# Designing a minibinder for profilin

The target is profilin from Plakobranchidae.

Target sequence: MSSWDTYVDNLEKGLGQCKYVAILGKSGDSPLSIWAESPDKSSLNPSHAELLSVAASVMKEDNSLMGTGLQLGGVKFACIRSEPGVLICQGKYENKDYSLVFASTGNCLLIGFNPQAEVKTTKVREAVEVMKNYLKEAGY

Starting binder sequence: SPLSPEEEREMNDQGFFLMMYMMGAQEQGDKKKIKALMKELKEVYKDHPDLLRKALKKLKAMMNQ

Predicted starting complex, target first:
């Protein structure tokens, strides 16, 4: 199996729709851990504690985030669509062009982000979901 | 010869990464890059035609959306 850093790199550069990527996961009953994260955090720079807390909240899938939104890397997001295993978010206020997508296999969570107005949220979602589907088929 | 599950996974990872690059090249309209990436995909699976057939079927589905 390729390293998790290779999966992050591929999601950043393959389809080219994400400027920040993170992969978090758990094995059995262990708590979530960060498996890989974009080395270039100039577009979004969350702390590891923030990543773990947000990921845990997203993976609950209890709809609370649809009402509260979330904050990641110092940016406030509205959660605009929730589907089984997928949460789609958009930046608030001056950051309304920011796209943030979460996709879960059940055992791991992929996070994709793009700040550019010319990249639509649906394209970020497509990229993140292609990778999520591959990982789920591989047993993650 | 048969692959171990780990070897098959590594081969499929290489194939999948190439498929993602082909999707990116399609988004940019770069037909020459798609052709080069297809040649690389076939090289990854050159000794395992059953795995190549599965990979090409997946690629066709990914590229037709």
């Amino acid at each position: 199996m390729s390293s998790w850093d290779t999966y992050v790199d591929n999601l950043e550069k393959g389809l080219g729709q994400c400027k920040y990527v993170a992969i978090l996961g758990k094995s059995g009953d262990s708590p979530l851990s960060i498996w890989a994260e974009s080395p270039d955090k100039s577009s979004l720079n969350p702390s590891h504690a923030e990543l773990l807390s947000v990921a845990a909240s997203v993976m609950k899938e209890d709809n609370s985030l649809m009402g509260t939104g979330l904050q990641l890397g110092g940016v406030k997001f509205a959660c605009i669509r929730s589907e089984p295993g997928v949460l789609i978010c958009q930046g608030k206020y001056e950051n309304k062009d920011y796209s943030l997508v979460f996709a879960s296999t059940g055992n791991c969570l992929l996070i994709g982000f793009n700040p550019q107005a010319e990249v639509k949220t649906t394209k970020v979602r497509e990229a993140v979901e292609v990778m999520k589907n591959y990982l789920k088929e591989a047993g993650y | 010869s048969p692959l171990s599950p780990e070897e098959e996974r590594e081969m499929n990872d290489q194939g999948f990464f190439l498929m993602m690059y082909m999707m990116g090249a399609q988004e940019q309209g770069d037909k020459k890059k798609i052709k080069a990436l297809m040649k690389e995909l076939k090289e990854v699976y050159k000794d395992h035609p059953d795995l190549l057939r599965k990979a090409l079927k997946k690629l066709k589905a990914m590229m037709n959306q």

All structures and effects on binding here come from computation, not experiment, and may be mistaken.

## Along the binder's first helix

What happens with tyrosine in place of the binder's Asp13 and aspartate in place of its Phe17?

Binding is predicted to weaken sharply against the incumbent, the best design so far, which here is the starting binder. Asp13 originally hydrogen-bonds to the target's Ser2, Tyr7 and Tyr134, while Phe17 rests against its Ser2, Thr6, Tyr7 and Asn10. The variant cannot be placed reliably, and either change could be responsible.

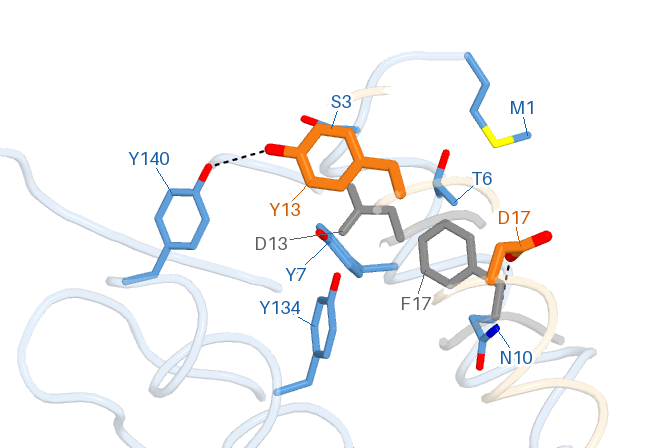
Tyrosine in place of Asp13 and aspartate in place of Phe17 near the target's Tyr7, Asn10 and Tyr134, with old side chains gray, new ones orange and target residues blue. These views use one predicted model apiece and draw its polar contacts as dashes; the description keeps to bonds found in a majority of the models.

What does tryptophan in place of the binder's Glu27 do?

It is predicted to weaken binding greatly. The ring reaches the target's Leu15, Gln17 and Glu126, but the glutamate's salt bridge to the target's Lys123 disappears. Extra surface apparently cannot replace the charge pair.

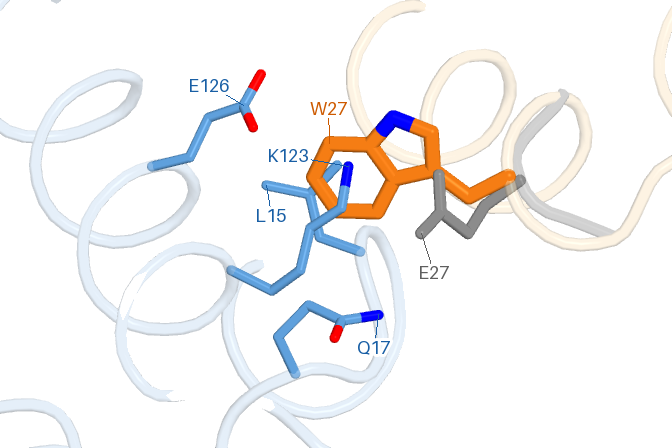
Tryptophan in place of Glu27, with the target's Leu15, Gln17, Lys123 and Glu126.

And isoleucine in place of the binder's Asp13?

A large loss of binding is predicted, with no dependable model of the complex. Isoleucine's side chain cannot hydrogen-bond to the hydroxyls of the target's Ser2, Tyr7 and Tyr134, which suggests that this spot needs a polar partner.

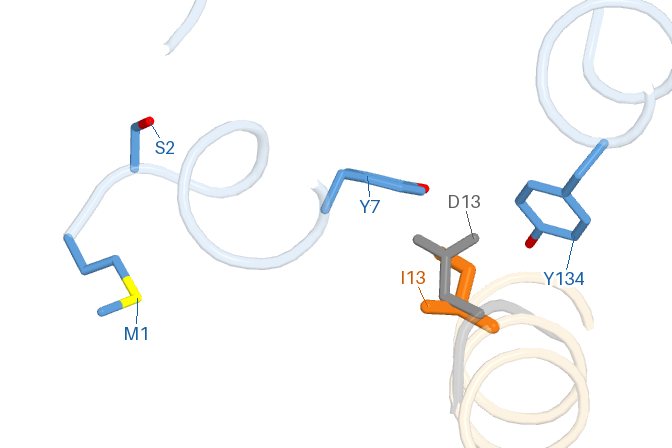
Isoleucine in place of Asp13, with the target's Met1, Ser2, Tyr7 and Tyr134.

How does the binder fare with leucine in place of Glu10 and tyrosine in place of Asp13?

Predicted binding is far weaker, and the binder's placement is uncertain. Glu10 hydrogen-bonds to the backbone of the target's Met1, which a leucine side chain cannot do. The two effects cannot be separated, though every variant lacking Asp13 fares badly.

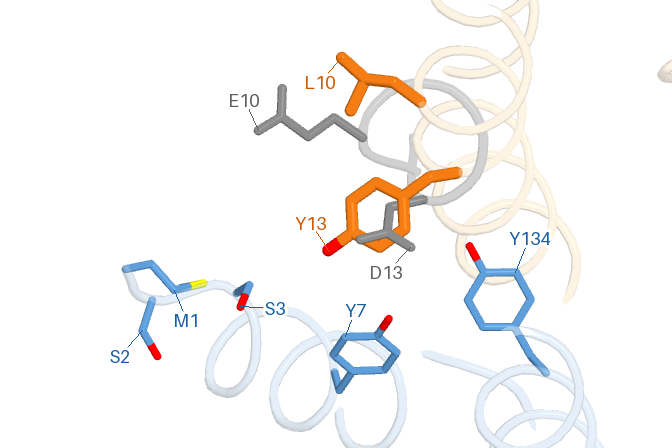
Leucine in place of Glu10 and tyrosine in place of Asp13, near the target's Met1, Ser2, Tyr7 and Tyr134.

What about aspartate in place of the binder's Tyr21?

This change is predicted to weaken binding severely. Tyrosine lies against the target's Lys13 and Gly14, whereas aspartate makes no lasting contact, probably because it is too short. The binder's Arg9 also loses touch with the target's Met1 and Ala138.

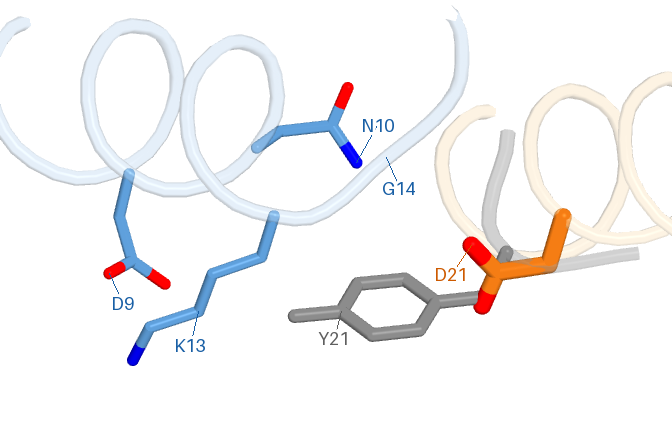
Aspartate in place of Tyr21, with the target's Asp9, Asn10, Lys13 and Gly14.

## The third helix and the middle of the first

What follows from glutamate in place of Lys58, on the binder's third helix?

Predicted binding stays about the same, and the incumbent is kept. Lysine forms a salt bridge with the target's Glu137, while glutamate has no persistent partner. That bridge seems to contribute little, as is common for exposed charge pairs.

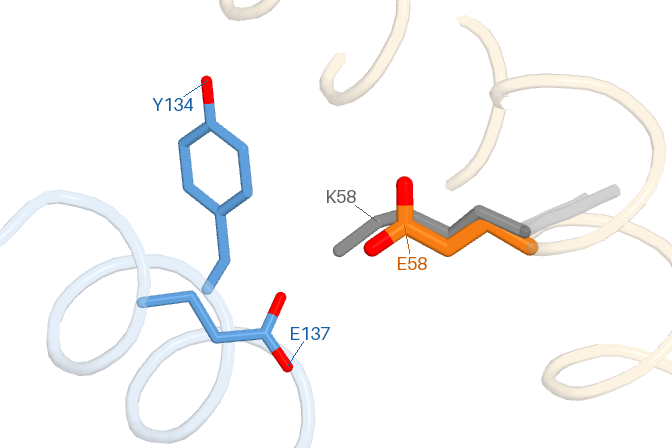
Glutamate in place of Lys58, with the target's Tyr134 and Glu137.

How does methionine in place of the binder's Phe17 compare?

Binding is predicted to weaken markedly. Methionine still meets the target's Thr6, Tyr7 and Asn10 but misses Ser2, and the binder's Arg9 and Asp13 also lose contacts around the target's N-terminus. A flat, rigid ring may seat this region better than a flexible chain.

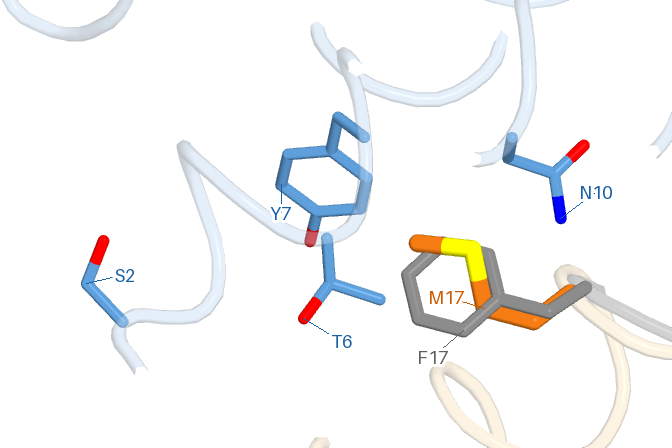
Methionine in place of Phe17, with the target's Ser2, Thr6, Tyr7 and Asn10.

What does arginine in place of the binder's Lys58 bring?

It is predicted to strengthen binding, and this variant becomes the incumbent. The contacts give no clear reason, since arginine only grazes the target's Glu137 and the binder's Asp13 loses some hydrogen bonds. Gains elsewhere may compensate: the binder's Met20 reaches the target's Val130, and its Tyr21 meets Asn10 and hydrogen-bonds to Asp9.

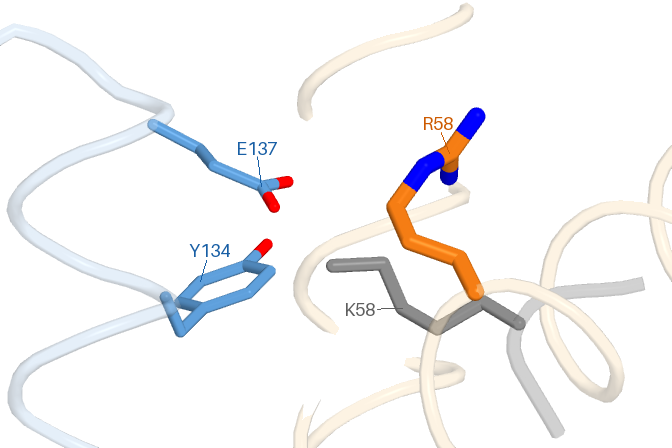
Arginine in place of Lys58, with the target's Tyr134 and Glu137.

What if the binder has histidine in place of Met20 and valine in place of Met63?

The pair is predicted to weaken binding drastically, leaving no trustworthy arrangement of the complex. In the incumbent, both methionines touch the target's Val130. Histidine is more polar and valine shorter, so either could spoil this hydrophobic contact.

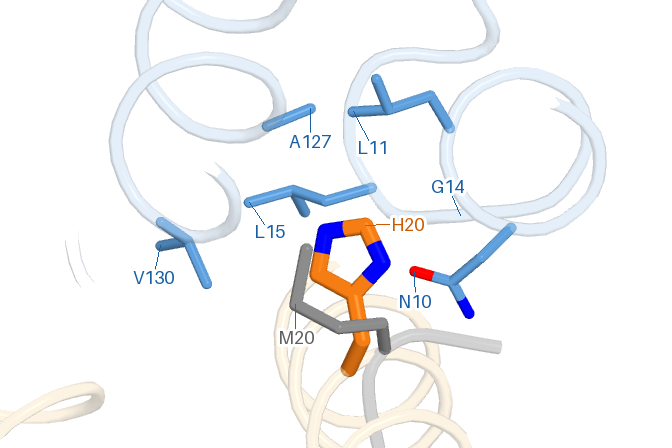
Histidine in place of Met20, near the target's Asn10, Leu11, Ala127 and Val130.

How does glutamine in place of the binder's Phe16 turn out?

Much weaker binding is predicted, and the binder's position is unresolved. Phenylalanine covers the target's Val130, Met131 and Tyr134, a largely nonpolar patch that a polar amide presumably suits poorly.

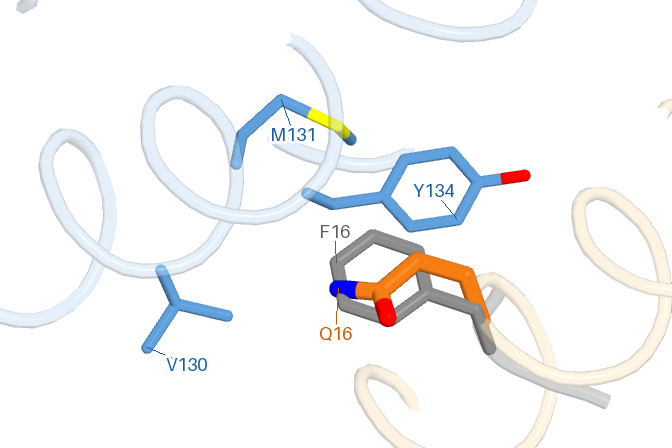
Glutamine in place of Phe16, with the target's Val130, Met131 and Tyr134.

And arginine in place of Ala61, on the binder's third helix?

Binding is predicted to strengthen, so the new incumbent carries both Arg58 and Arg61. Alanine makes no sustained contact, but the long, positive arginine forms a salt bridge with the target's Glu137. The binder's Arg58 now leans on that glutamate too, and the two contacts plausibly account for the gain.

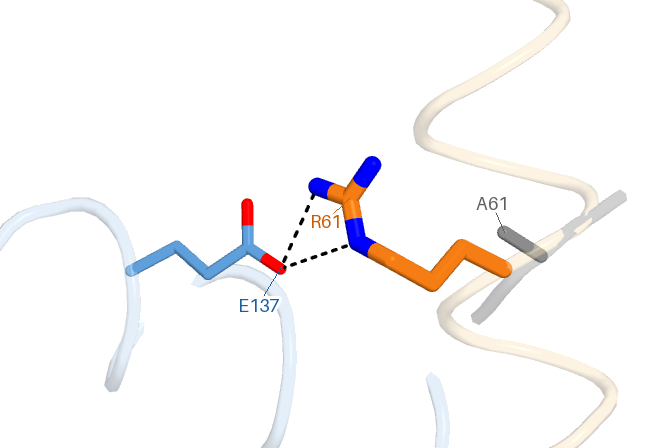
Arginine in place of Ala61, with the target's Glu137.

## Toward the edges of the interface

With both arginines present, what does tryptophan in place of the binder's Glu27 do?

It is predicted to weaken binding. Tryptophan keeps contact with the target's Leu15 and Lys123 and adds Gln17 and Glu126, but it cannot form the salt bridge. As before, losing the charge pair is a likely cause, although the binder's Tyr21 and Arg58 also shed contacts.

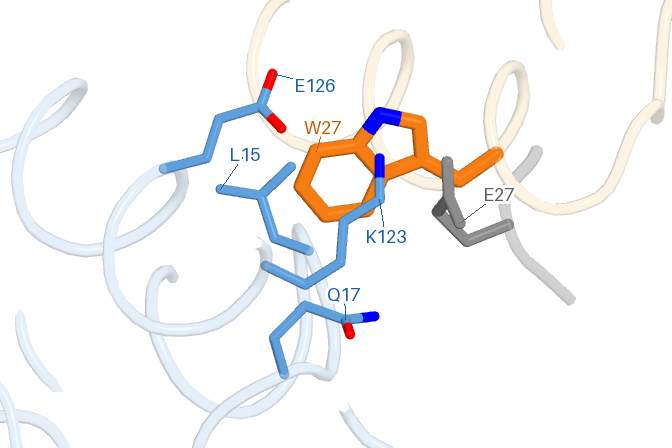
Tryptophan in place of Glu27, beside the target's Leu15, Gln17, Lys123 and Glu126.

What comes of lysine in place of the binder's Arg9?

Weaker binding is predicted. Arginine only brushes the target's Tyr134, and lysine brushes Tyr134 and Ala138, so the local contacts explain little. Farther along the helix, the binder's Tyr21 loses the target's Asp9 and Asn10, perhaps reflecting a small shift in seating.

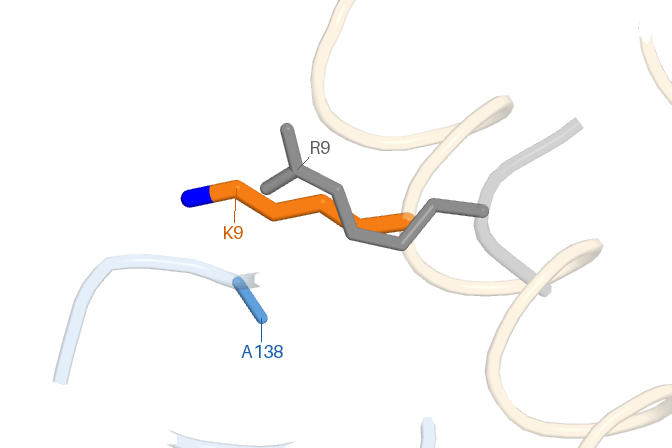
Lysine in place of Arg9, with the target's Ala138.

What happens to the binder with valine in place of Glu27 and glutamine in place of Met63?

Together they are predicted to weaken binding substantially. Neither new residue stays in contact with the target, so the bridge to its Lys123 goes, along with contacts to its Leu15 and Val130. This fits the other results at position 27, but the change at 63 may contribute.

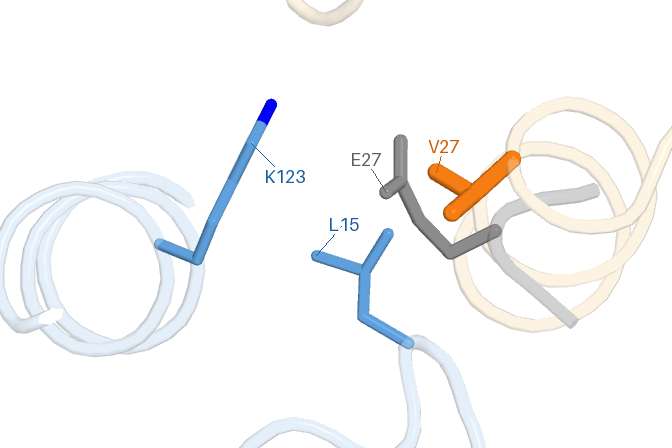
Valine in place of Glu27, with the target's Leu15 and Lys123.

What about asparagine in place of the binder's Ser1?

Predicted binding is essentially unchanged, and the incumbent stays. Neither residue engages the target from this loop at the start of the chain.

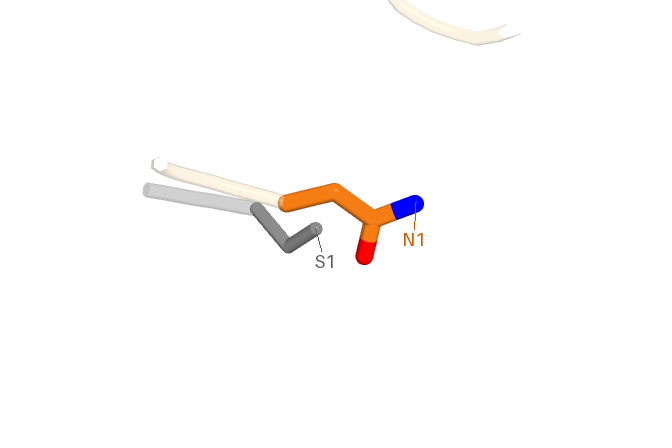
Asparagine in place of Ser1, with no target residue near enough to draw.

How does the binder do with alanine in place of Met19 and alanine in place of Gly24?

The pair is predicted to strengthen binding, and both changes enter the incumbent. Position 19 stays out of contact, while Ala24 nestles against the target's Gly14 and Leu15, which glycine only skims. The binder's Met23 also gains the target's Glu126. An added methyl group may fill a gap, and alanine favors helices more than glycine does, but neither change is tested alone.

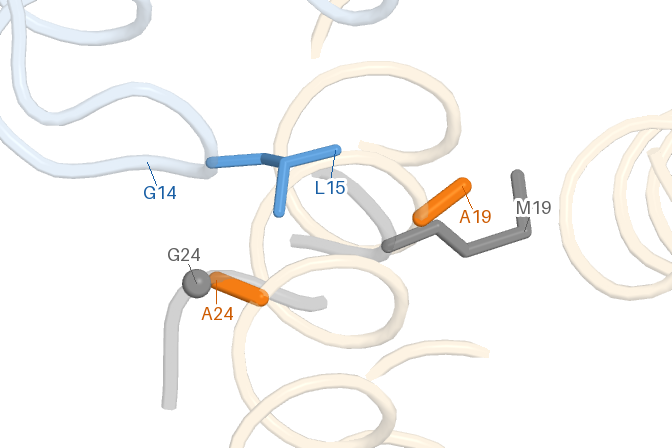
Alanine in place of Met19 and of Gly24, with the target's Gly14 and Leu15.

## The whole interface

The best design carries Ala19, Ala24, Arg58 and Arg61. It is predicted to bind far more strongly than the starting binder, and its interface is modelled with confidence.

Final sequence: SPLSPEEEREMNDQGFFLAMYMMAAQEQGDKKKIKALMKELKEVYKDHPDLLRKALKRLKRMMNQ

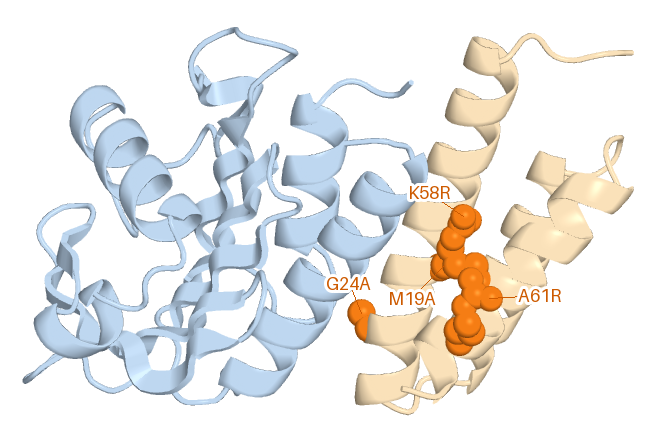
The final complex, with the target pale blue, the binder pale orange and side chains that differ from the start as orange spheres.

What does this profilin want from a binder?

The predictions favor a helix that presents aspartate at position 13 to the target's Ser2, Tyr7 and Tyr134, followed by aromatic rings: Phe16 over the target's Val130, Met131 and Tyr134, Phe17 beside its Thr6, Tyr7 and Asn10, and Tyr21 against its Lys13. They also favor glutamate at 27 for the target's Lys123, and arginine over lysine at 9. The binder's Met20, Met63 and Ala24 appear to suit their nonpolar contacts, though each is tested only in paired changes.

On the third helix, arginines at 58 and 61 are favored near the target's Glu137. In the final model it is Arg58 that forms the salt bridge, so the exact pairing may vary.

The predictions argue against a hydrophobic side chain at 13, polar or flexible substitutes for the aromatic rings, and trading the charge at 27 for bulk.